Mutational analysis of a nanobody designed against an EfeO-type cupredoxin-like protein

The target is a bacterial protein containing an EfeO-type cupredoxin-like domain. The site spans strands and adjoining loops, where acidic side chains lie alongside nonpolar ones.

Target sequence: MRRIVVALLSTCSLMASADDLLTFRVELNDGKVTPTRIEAPAKTKFKLILVNKGKSPAEFESLPLRKEKVLAPGVESFVVIQGVSAGEYIFFDDFHPQARGVIVVK

Starting nanobody sequence: EVQLVESGGGLVQPGGSLTLSCAASGFTVSSYIMAWYRQAPGKKRELVAGVTIAGEPAYMDSVKGRFTISRDNAKNSVYLQMNSLRAEDTAVYYCAAKVKGGYGDWYWGQGTLVTVSS

Predicted complex (target, then binder):
């Protein structure tokens, strides 16, 4: 009895799925941000979905990524990040600056 | 030195209007994030409206459609037009400014009292 073992090399590709982009979600809530840490691959375009779950205005901002988006209460929006080098990219709610996080790009 | 001076507060009937003014010195209002906060008796100070450096306004839910924040770069001033005032709008209103950035603190004015009562 011959056993044939077929080894399939699966490339773990960080390919966009339902919307063709790797996608992360950031929730802002009157001075709270969730999650505080996002891990993204280097040199890869991705989307951040931004949601203001609070009752006051919020502004997603990342100075090193040069991205900002104002969000009225209850609004969902997004920003697209072009591929960036490995590094740590801080973001925060500029109307509630204690609410902050980091995108770790590897 | 950063300074913010509010004016325009007062007593007004429900349904009435007021315009608050904030004169800024020591910086250019178009280079800062500008906001109006308010504090009612026994409550925490809350963000009412803001305008970004790019000039985009944003509002808390309960004042949307009634209040308008605006910026006058020539007079280095920020305004809050308050229409359809309600008793729950009674508060001390503060002008606030901060530099862009996650660790910047707000600079505050002295406040101006708005009382909405019959």
């Amino acid at each position: 009895m011959r056993r044939i073992v077929v080894a399939l090399l699966s490339t773990c590709s960080l390919m966009a799925s339902a919307d063709d982009l790797l996608t992360f979600r950031v929730e802002l809530n009157d001075g709270k941000v969730t999650p505080t840490r996002i891990e993204a691959p280097a040199k890869t375009k991705f989307k951040l979905i931004l949601v203001n779950k609070g009752k006051s205005p919020a502004e997603f901002e990342s100075l090193p990524l040069r991205k900002e988006k104002v969000l009225a209460p209850g609004v969902e929006s997004f920003v697209v990040i072009q591929g960036v080098s490995a590094g740590e990219y801080i973001f925060f709610d500029d109307f509630h600056p204690q609410a902050r996080g980091v995108i770790v790009v590897k | 030195e950063v300074q913010l001076v509010e004016s325009g507060g007062g007593l007004v009937q429900p349904g009435g209007s007021l315009t608050l003014s904030c004169a800024a010195s020591g910086f250019t209002v178009s280079s800062y994030i500008m906001a109006w906060y308010r504090q009612a008796p026994g409550k925490k100070r809350e963000l009412v409206a803001g305008v970004t450096i790019a000039g985009e306004p944003a509002y808390m839910d309960s004042v949307k459609g009634r209040f308008t924040i605006s910026r006058d770069n020539a007079k280095n001033s920020v305004y809050l037009q308050m229409n359809s005032l309600r008793a729950e709008d009674t508060a001390v209103y503060y002008c606030a400014a901060k530099v862009k950035g996650g660790y910047g603190d707000w600079y505050w004015g002295q406040g101006t009292l708005v009382t909405v009562s019959s």

All structures and outcomes here are computational predictions, with no binding measured. Numbering is sequential along each chain and follows no antibody scheme. Each design is made from, and compared with, the best so far, called the incumbent.

In the starting model, binder I33, L47, T52 and W106 gather around target F95. From CDR3, K98 and G101 engage target D94, K100 pairs with target E61 and E68, and G102 and Y103 reach target R100.

With I33→N/G102→M, predicted affinity falls far below that of the starting design. I33 in CDR1 rests against target D94 and F95, and the G102 backbone hydrogen-bonds to target R100. Asparagine makes a nonpolar contact polar, while methionine restricts a flexible backbone. Either could be responsible, but the variant has no reliable pose to inspect.

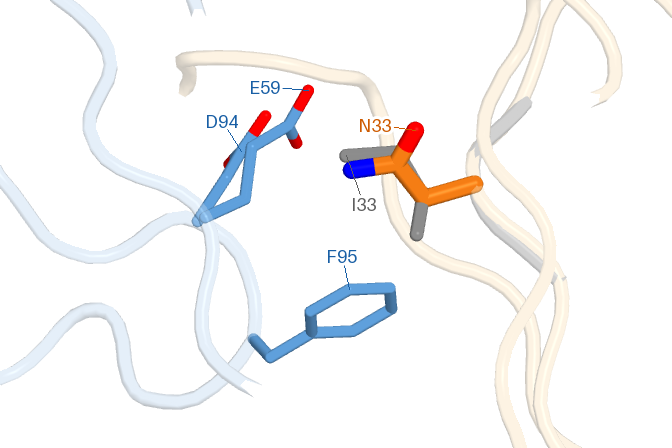
I33→N overlaid on the earlier pose, with the old side chain gray, the new one orange, and target E59, D94 and F95 blue. Throughout, dashed lines are the polar contacts of just the one model drawn; the text counts only contacts that most of the models share.

For A58→G/Y103→W, binding is expected to be much stronger than the incumbent's. In CDR2, glycine reduces the packing against target P57 to light contact with P57 and V70. In CDR3, tryptophan keeps the contact with target R100 and adds I90. Its larger ring plausibly buries more nonpolar surface, although the two effects are not separated. Both mutations are carried forward.

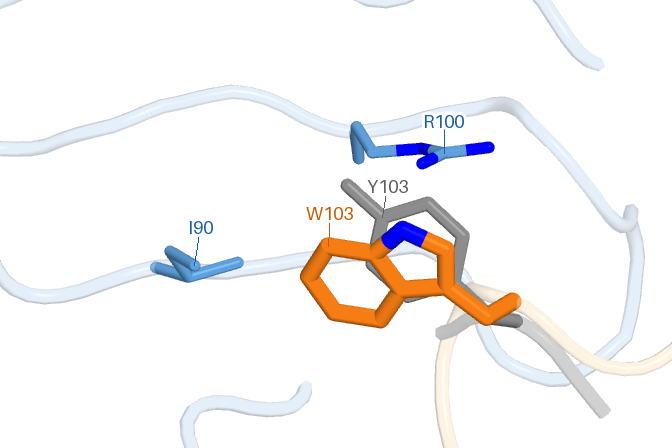
Y103→W beside target I90 and R100.

I33→T/V51→P/G101→T produces much weaker predicted binding. In the incumbent, I33 lies against target D94 and F95, V51 in CDR2 grazes F95, and the G101 backbone hydrogen-bonds to D94. The variant cannot be placed confidently. A smaller residue 33 may cover F95 less well, and the other two mutations may distort the backbone.

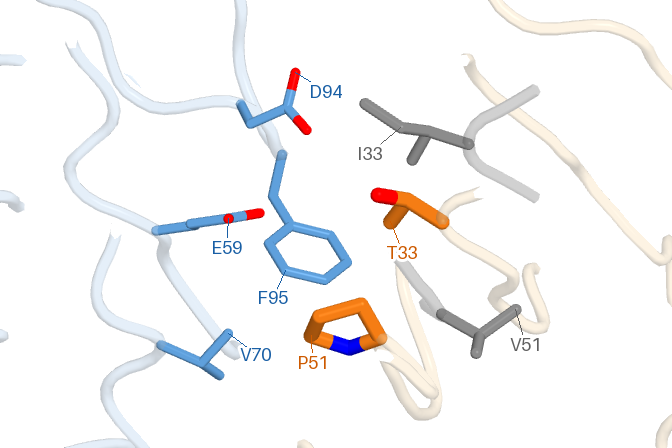
I33→T/V51→P with target E59, V70, D94 and F95.

Introducing I33→R/E56→N/G104→Q sharply lowers predicted affinity. Arginine puts a charge where isoleucine meets target F95, asparagine shortens the CDR2 residue lying on target V70, and glutamine adds bulk near target P97. No dependable complex emerges, so there is no evidence that nearby target acids accommodate the arginine.

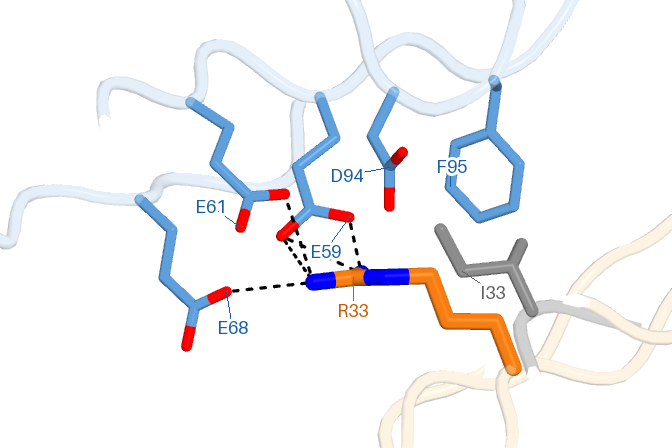
I33→R with target E59, E61, E68, D94 and F95.

With K98→Y/K100→H/G104→M, computed affinity is greatly diminished. The incumbent's K98 forms a salt bridge with target D94, and its K100 does so with target E61 and E68, whereas G104 only brushes target P97. Losing two positive charges opposite an acidic surface is a likely cause, though the new pose is too uncertain to confirm it.

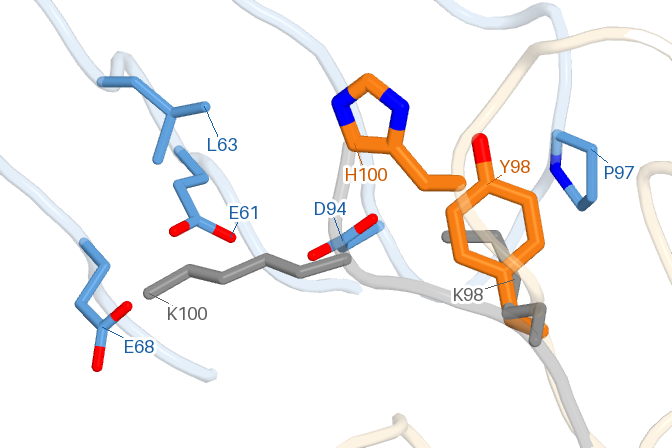
K98→Y/K100→H overlaid on the earlier pose, with target E61, L63, E68, D94 and P97.

For G101→I/G102→M, the expectation is much weaker binding. These CDR3 glycines use their backbones to hydrogen-bond to target D94 and R100, respectively. Glycine allows tight turns and close approach, which bulky replacements may prevent. The model gives no trustworthy arrangement for the variant.

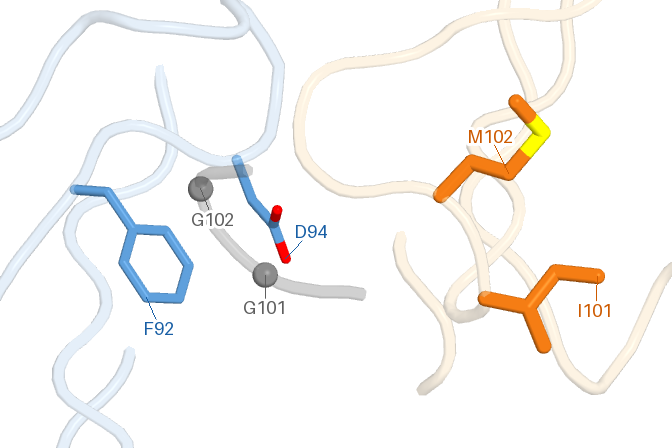
G101→I/G102→M overlaid on the earlier pose, with target F92 and D94.

V99→R/W103→F yields weaker predicted binding. Arginine, like valine, only skims target D94 and gains no salt bridge. Phenylalanine loses target I90 and keeps little contact with target R100, suggesting that the smaller ring covers this patch less well. Binder T52 also loses its packing against target F95.

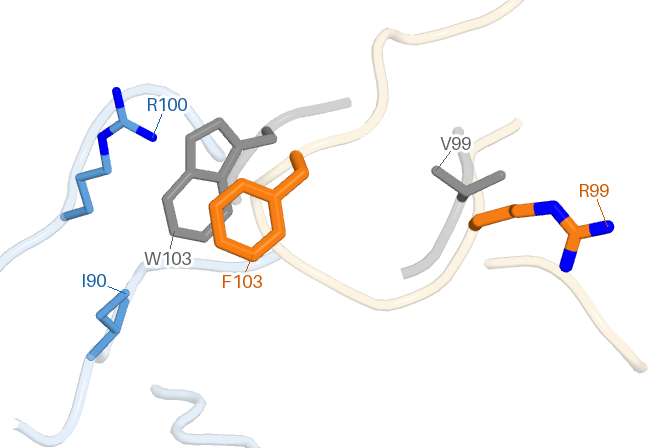
V99→R/W103→F with target I90 and R100.

Introducing Y59→H/G101→R/G104→A greatly reduces modelled affinity. Y59 in CDR2 lightly touches target S56, P57 and P73, and G104 is similarly marginal at target P97. G101 has the clearest role, its backbone bond to target D94, and arginine may crowd it despite the complementary charge. Without a credible pose, the cause remains unassigned.

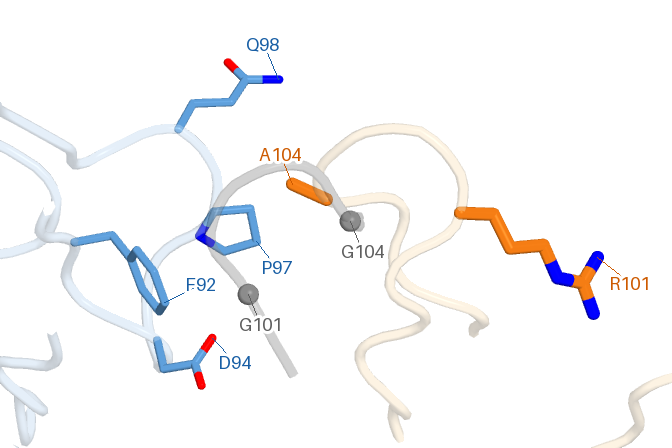
G101→R/G104→A overlaid on the earlier pose, with target F92, D94, P97 and Q98.

With A54→K/W103→S, predicted affinity is diminished. In CDR2, lysine turns a glancing contact with target E68 into packing and a salt bridge. Serine, however, gives up the tryptophan's contacts with target I90 and R100. The added charge pair apparently fails to make up for the missing ring.

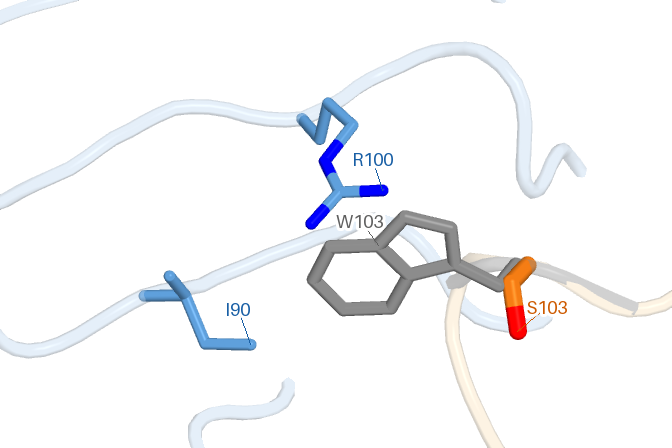
W103→S beside target I90 and R100.

For K100→P/D105→L, binding is expected to be far weaker. Proline forfeits the salt bridges to target E61 and E68 and the packing against L63, while leucine loses the aspartate's faint contact with target P97. Hydrogen bonds from binder K98 to target D94 and from binder G102 to target R100 also disappear, suggesting a wider disturbance of CDR3. A new bond from binder Y37 to the target F95 backbone does not compensate.

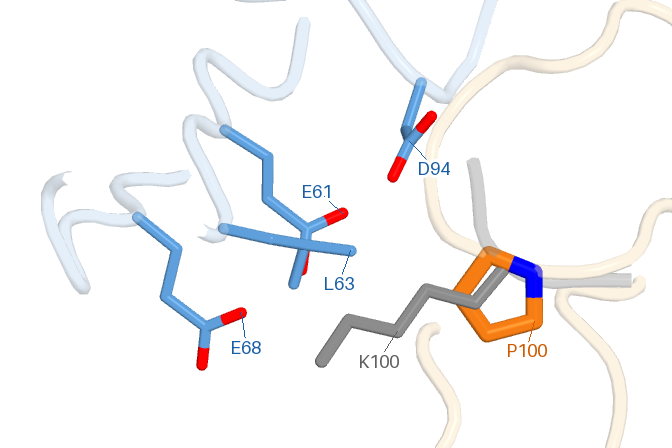
K100→P with target E61, L63, E68 and D94.

G50→E/G102→S gives much weaker computed binding. G50 in CDR2 sits at the edge of target F95, where glutamate would bring bulk and charge to an aromatic surface. Even a small serine may disturb the G102 backbone bond to target R100. Both explanations are tentative because the variant's placement is unresolved.

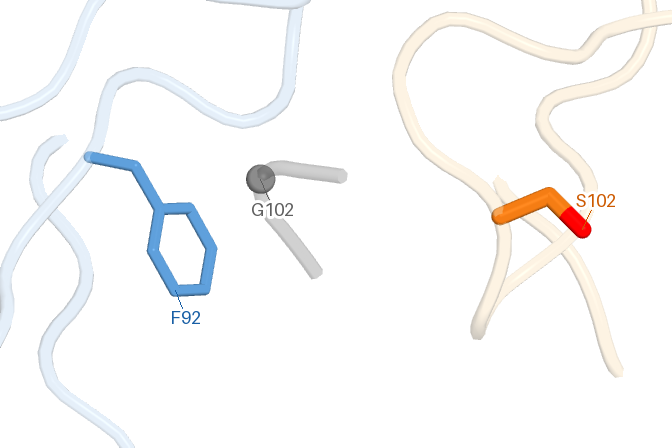
G102→S overlaid on the earlier pose, near target F92.

Introducing I33→Y/G101→L/G104→F lowers predicted affinity steeply. All three mutations enlarge residues facing the target loop that carries D94, F95 and P97. No reliable pose results, consistent with too little room for this much added bulk.

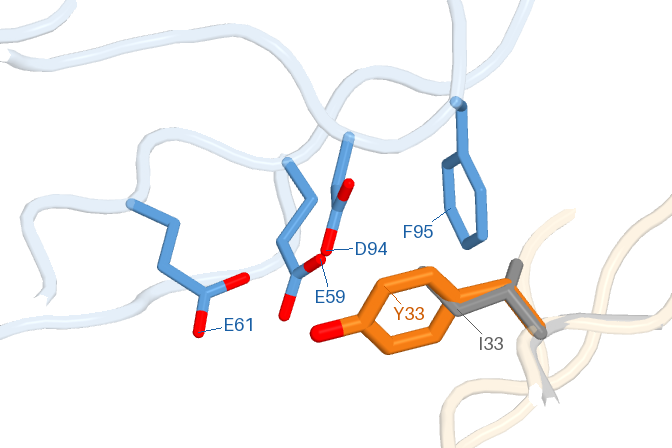
I33→Y overlaid on the earlier pose, with target E59, E61, D94 and F95.

With G50→L/K98→N/G102→M, modelled affinity drops far below the incumbent's. Asparagine cannot reproduce the K98 salt bridge to target D94, and large side chains replace glycines facing target F95 and R100. Lost charge and crowding may both contribute, but the new contacts cannot be established.

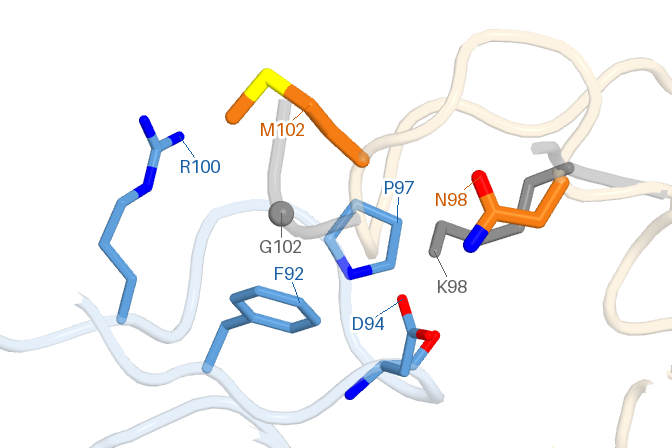
K98→N/G102→M overlaid on the earlier pose, with target F92, D94, P97 and R100.

For Y59→E/G102→H, much weaker binding is expected. The nanobody adopts a different pose, in which its residue 59, previously peripheral, forms a backbone hydrogen bond with target K55. Its residue 102 loses the bond to target R100 and merely grazes target E68, suggesting that the original CDR3 fit is disrupted.

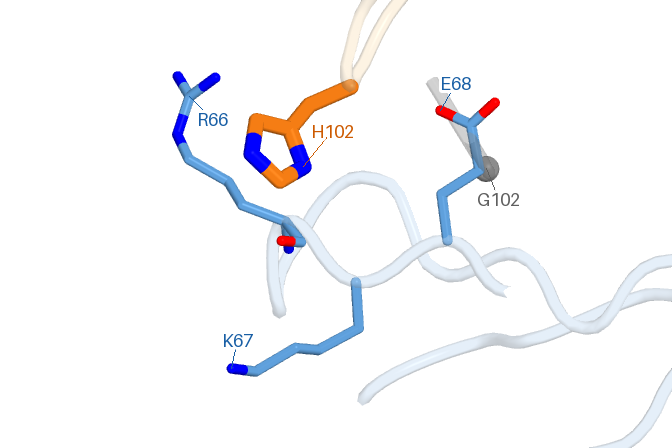
G102→H with the earlier binder overlaid on the new pose, near target R66, K67 and E68.

G58→A/G104→T produces weaker predicted binding. Alanine restores the starting design's packing against target P57, and threonine touches target P97 as lightly as glycine does. These contacts do not explain the decline.

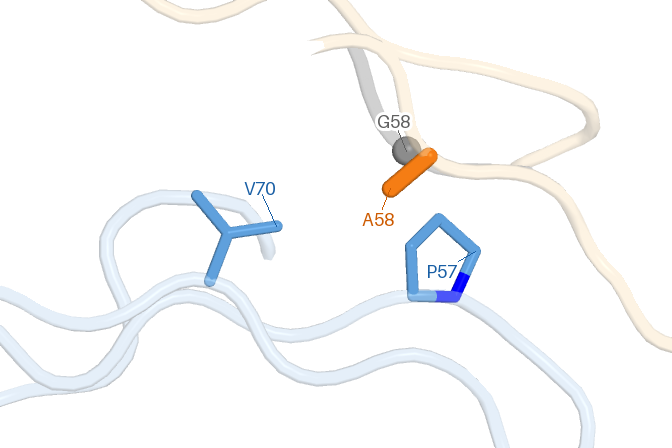
G58→A beside target P57 and V70.

Introducing I33→L/W103→R/D105→P greatly lowers computed affinity. Leucine preserves contact with target D94 and F95, but arginine places a positive charge near target R100, where repulsion is likely. Proline loses touch with target P97. Elsewhere, binder L47 no longer packs against target S56, nor binder W106 against target F95.

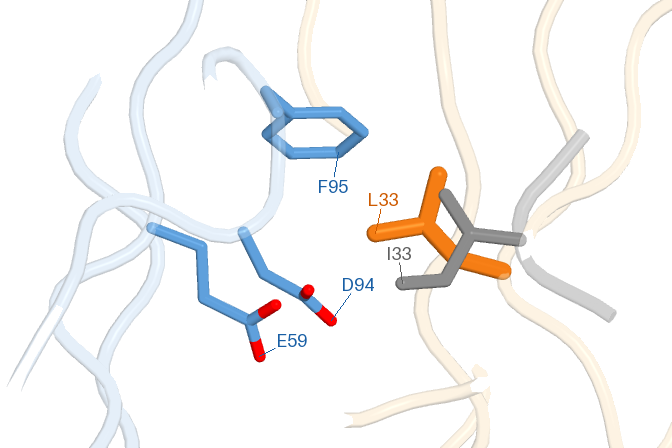
I33→L with target E59, D94 and F95.

With I53→V/A54→G/V99→P, predicted affinity improves over the incumbent. In CDR2, residue 53 has no persistent target contact before or after, and glycine drops the alanine's slight contact with target E68. In CDR3, proline skims target D94 as valine does. Binder D61 loses its backbone bond to target K55, and binder K98 and K100 lose packing against target P97 and E61, respectively.

The gain is not evident from these contacts, though proline may help hold CDR3 in its bound shape. All three mutations are carried forward. In this incumbent, W103 lies against target R100 and makes a backbone hydrogen bond to target Q98, while D105 and W106 rest on target P97.

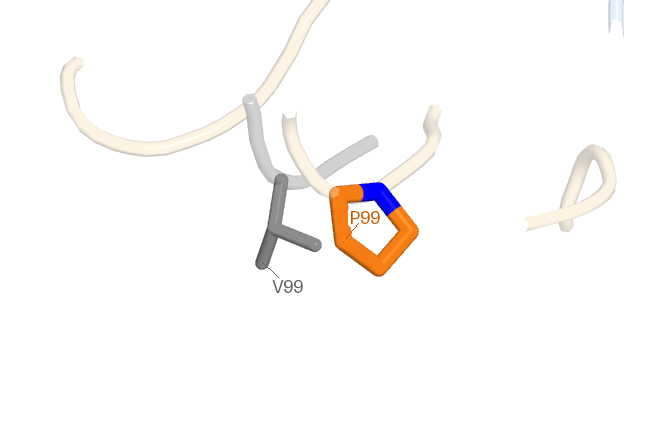
V99→P, with no target residue close enough to be drawn.

For W103→N/W106→V, binding is expected to be far weaker than the new incumbent's. Asparagine loses the bond to target Q98 and scarcely reaches target R100, and valine loses target F95 and P97. The binder's K98 salt bridge, G102 hydrogen bond and D105 packing also go, despite new bonds to the target backbone at K55 and F95. The large rings may therefore help seat the whole loop.

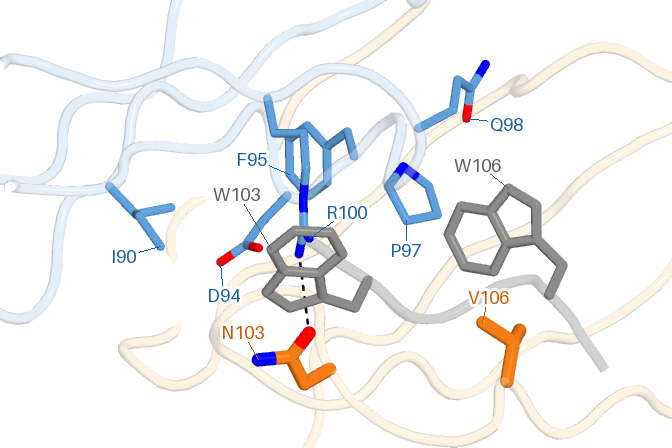
W103→N/W106→V with target I90, D94, F95, P97, Q98 and R100.

W103→F/D105→L results in much weaker predicted binding. Phenylalanine contacts target F92 and R100 but lacks the bond to Q98, and leucine loses target P97. Binder K98 and G102 lose their hydrogen bonds to target D94 and R100. Contacts gained by binder Y37, M60 and D61 apparently cannot offset the loosening of CDR3.

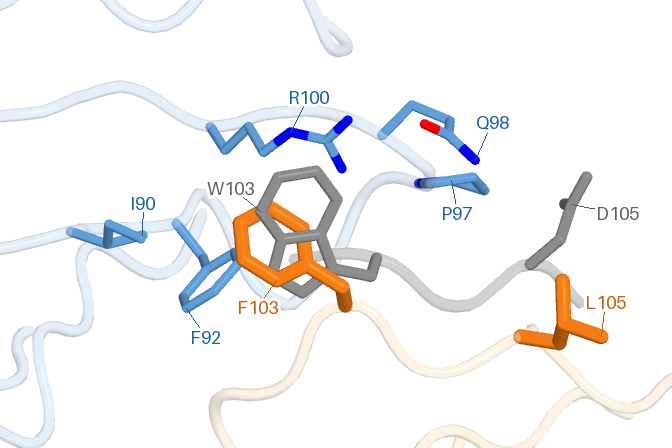
W103→F/D105→L with target I90, F92, P97, Q98 and R100.

The best design overall carries I53→V/A54→G/A58→G/V99→P/Y103→W. Its interface is modelled with confidence, and it is predicted to bind much more strongly than the starting nanobody.

Final sequence: EVQLVESGGGLVQPGGSLTLSCAASGFTVSSYIMAWYRQAPGKKRELVAGVTVGGEPGYMDSVKGRFTISRDNAKNSVYLQMNSLRAEDTAVYYCAAKPKGGWGDWYWGQGTLVTVSS

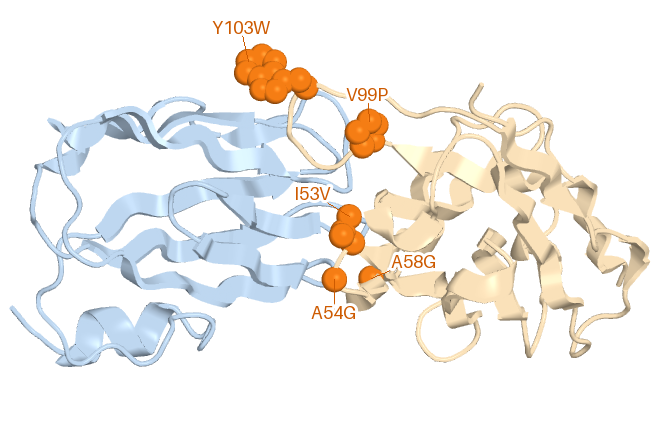
The whole final complex, with the target pale blue, the binder pale orange and side chains that differ from the start as orange spheres.

Because every variant combines mutations, preferences at single positions remain inferences. The predictions favor a binder that surrounds target F95 with largely nonpolar surface from I33, L47, T52 and W106, and that meets target D94 and E61 with lysines at binder positions 98 and 100. They favor glycines at 101 and 102, whose backbones bond to target D94 and R100, tryptophan at 103 against target R100, and aspartate at 105 beside target P97. Binder V53, G54, G58 and P99 are favored as parts of combinations, despite little direct contact.

The predictions disfavor designs that add side chains to the CDR3 glycines or binder G50, replace I33 or the interface lysines, shrink either CDR3 tryptophan, or put a positive charge beside target R100. New contacts elsewhere do not rescue predicted binding in the designs that give up these CDR3 interactions.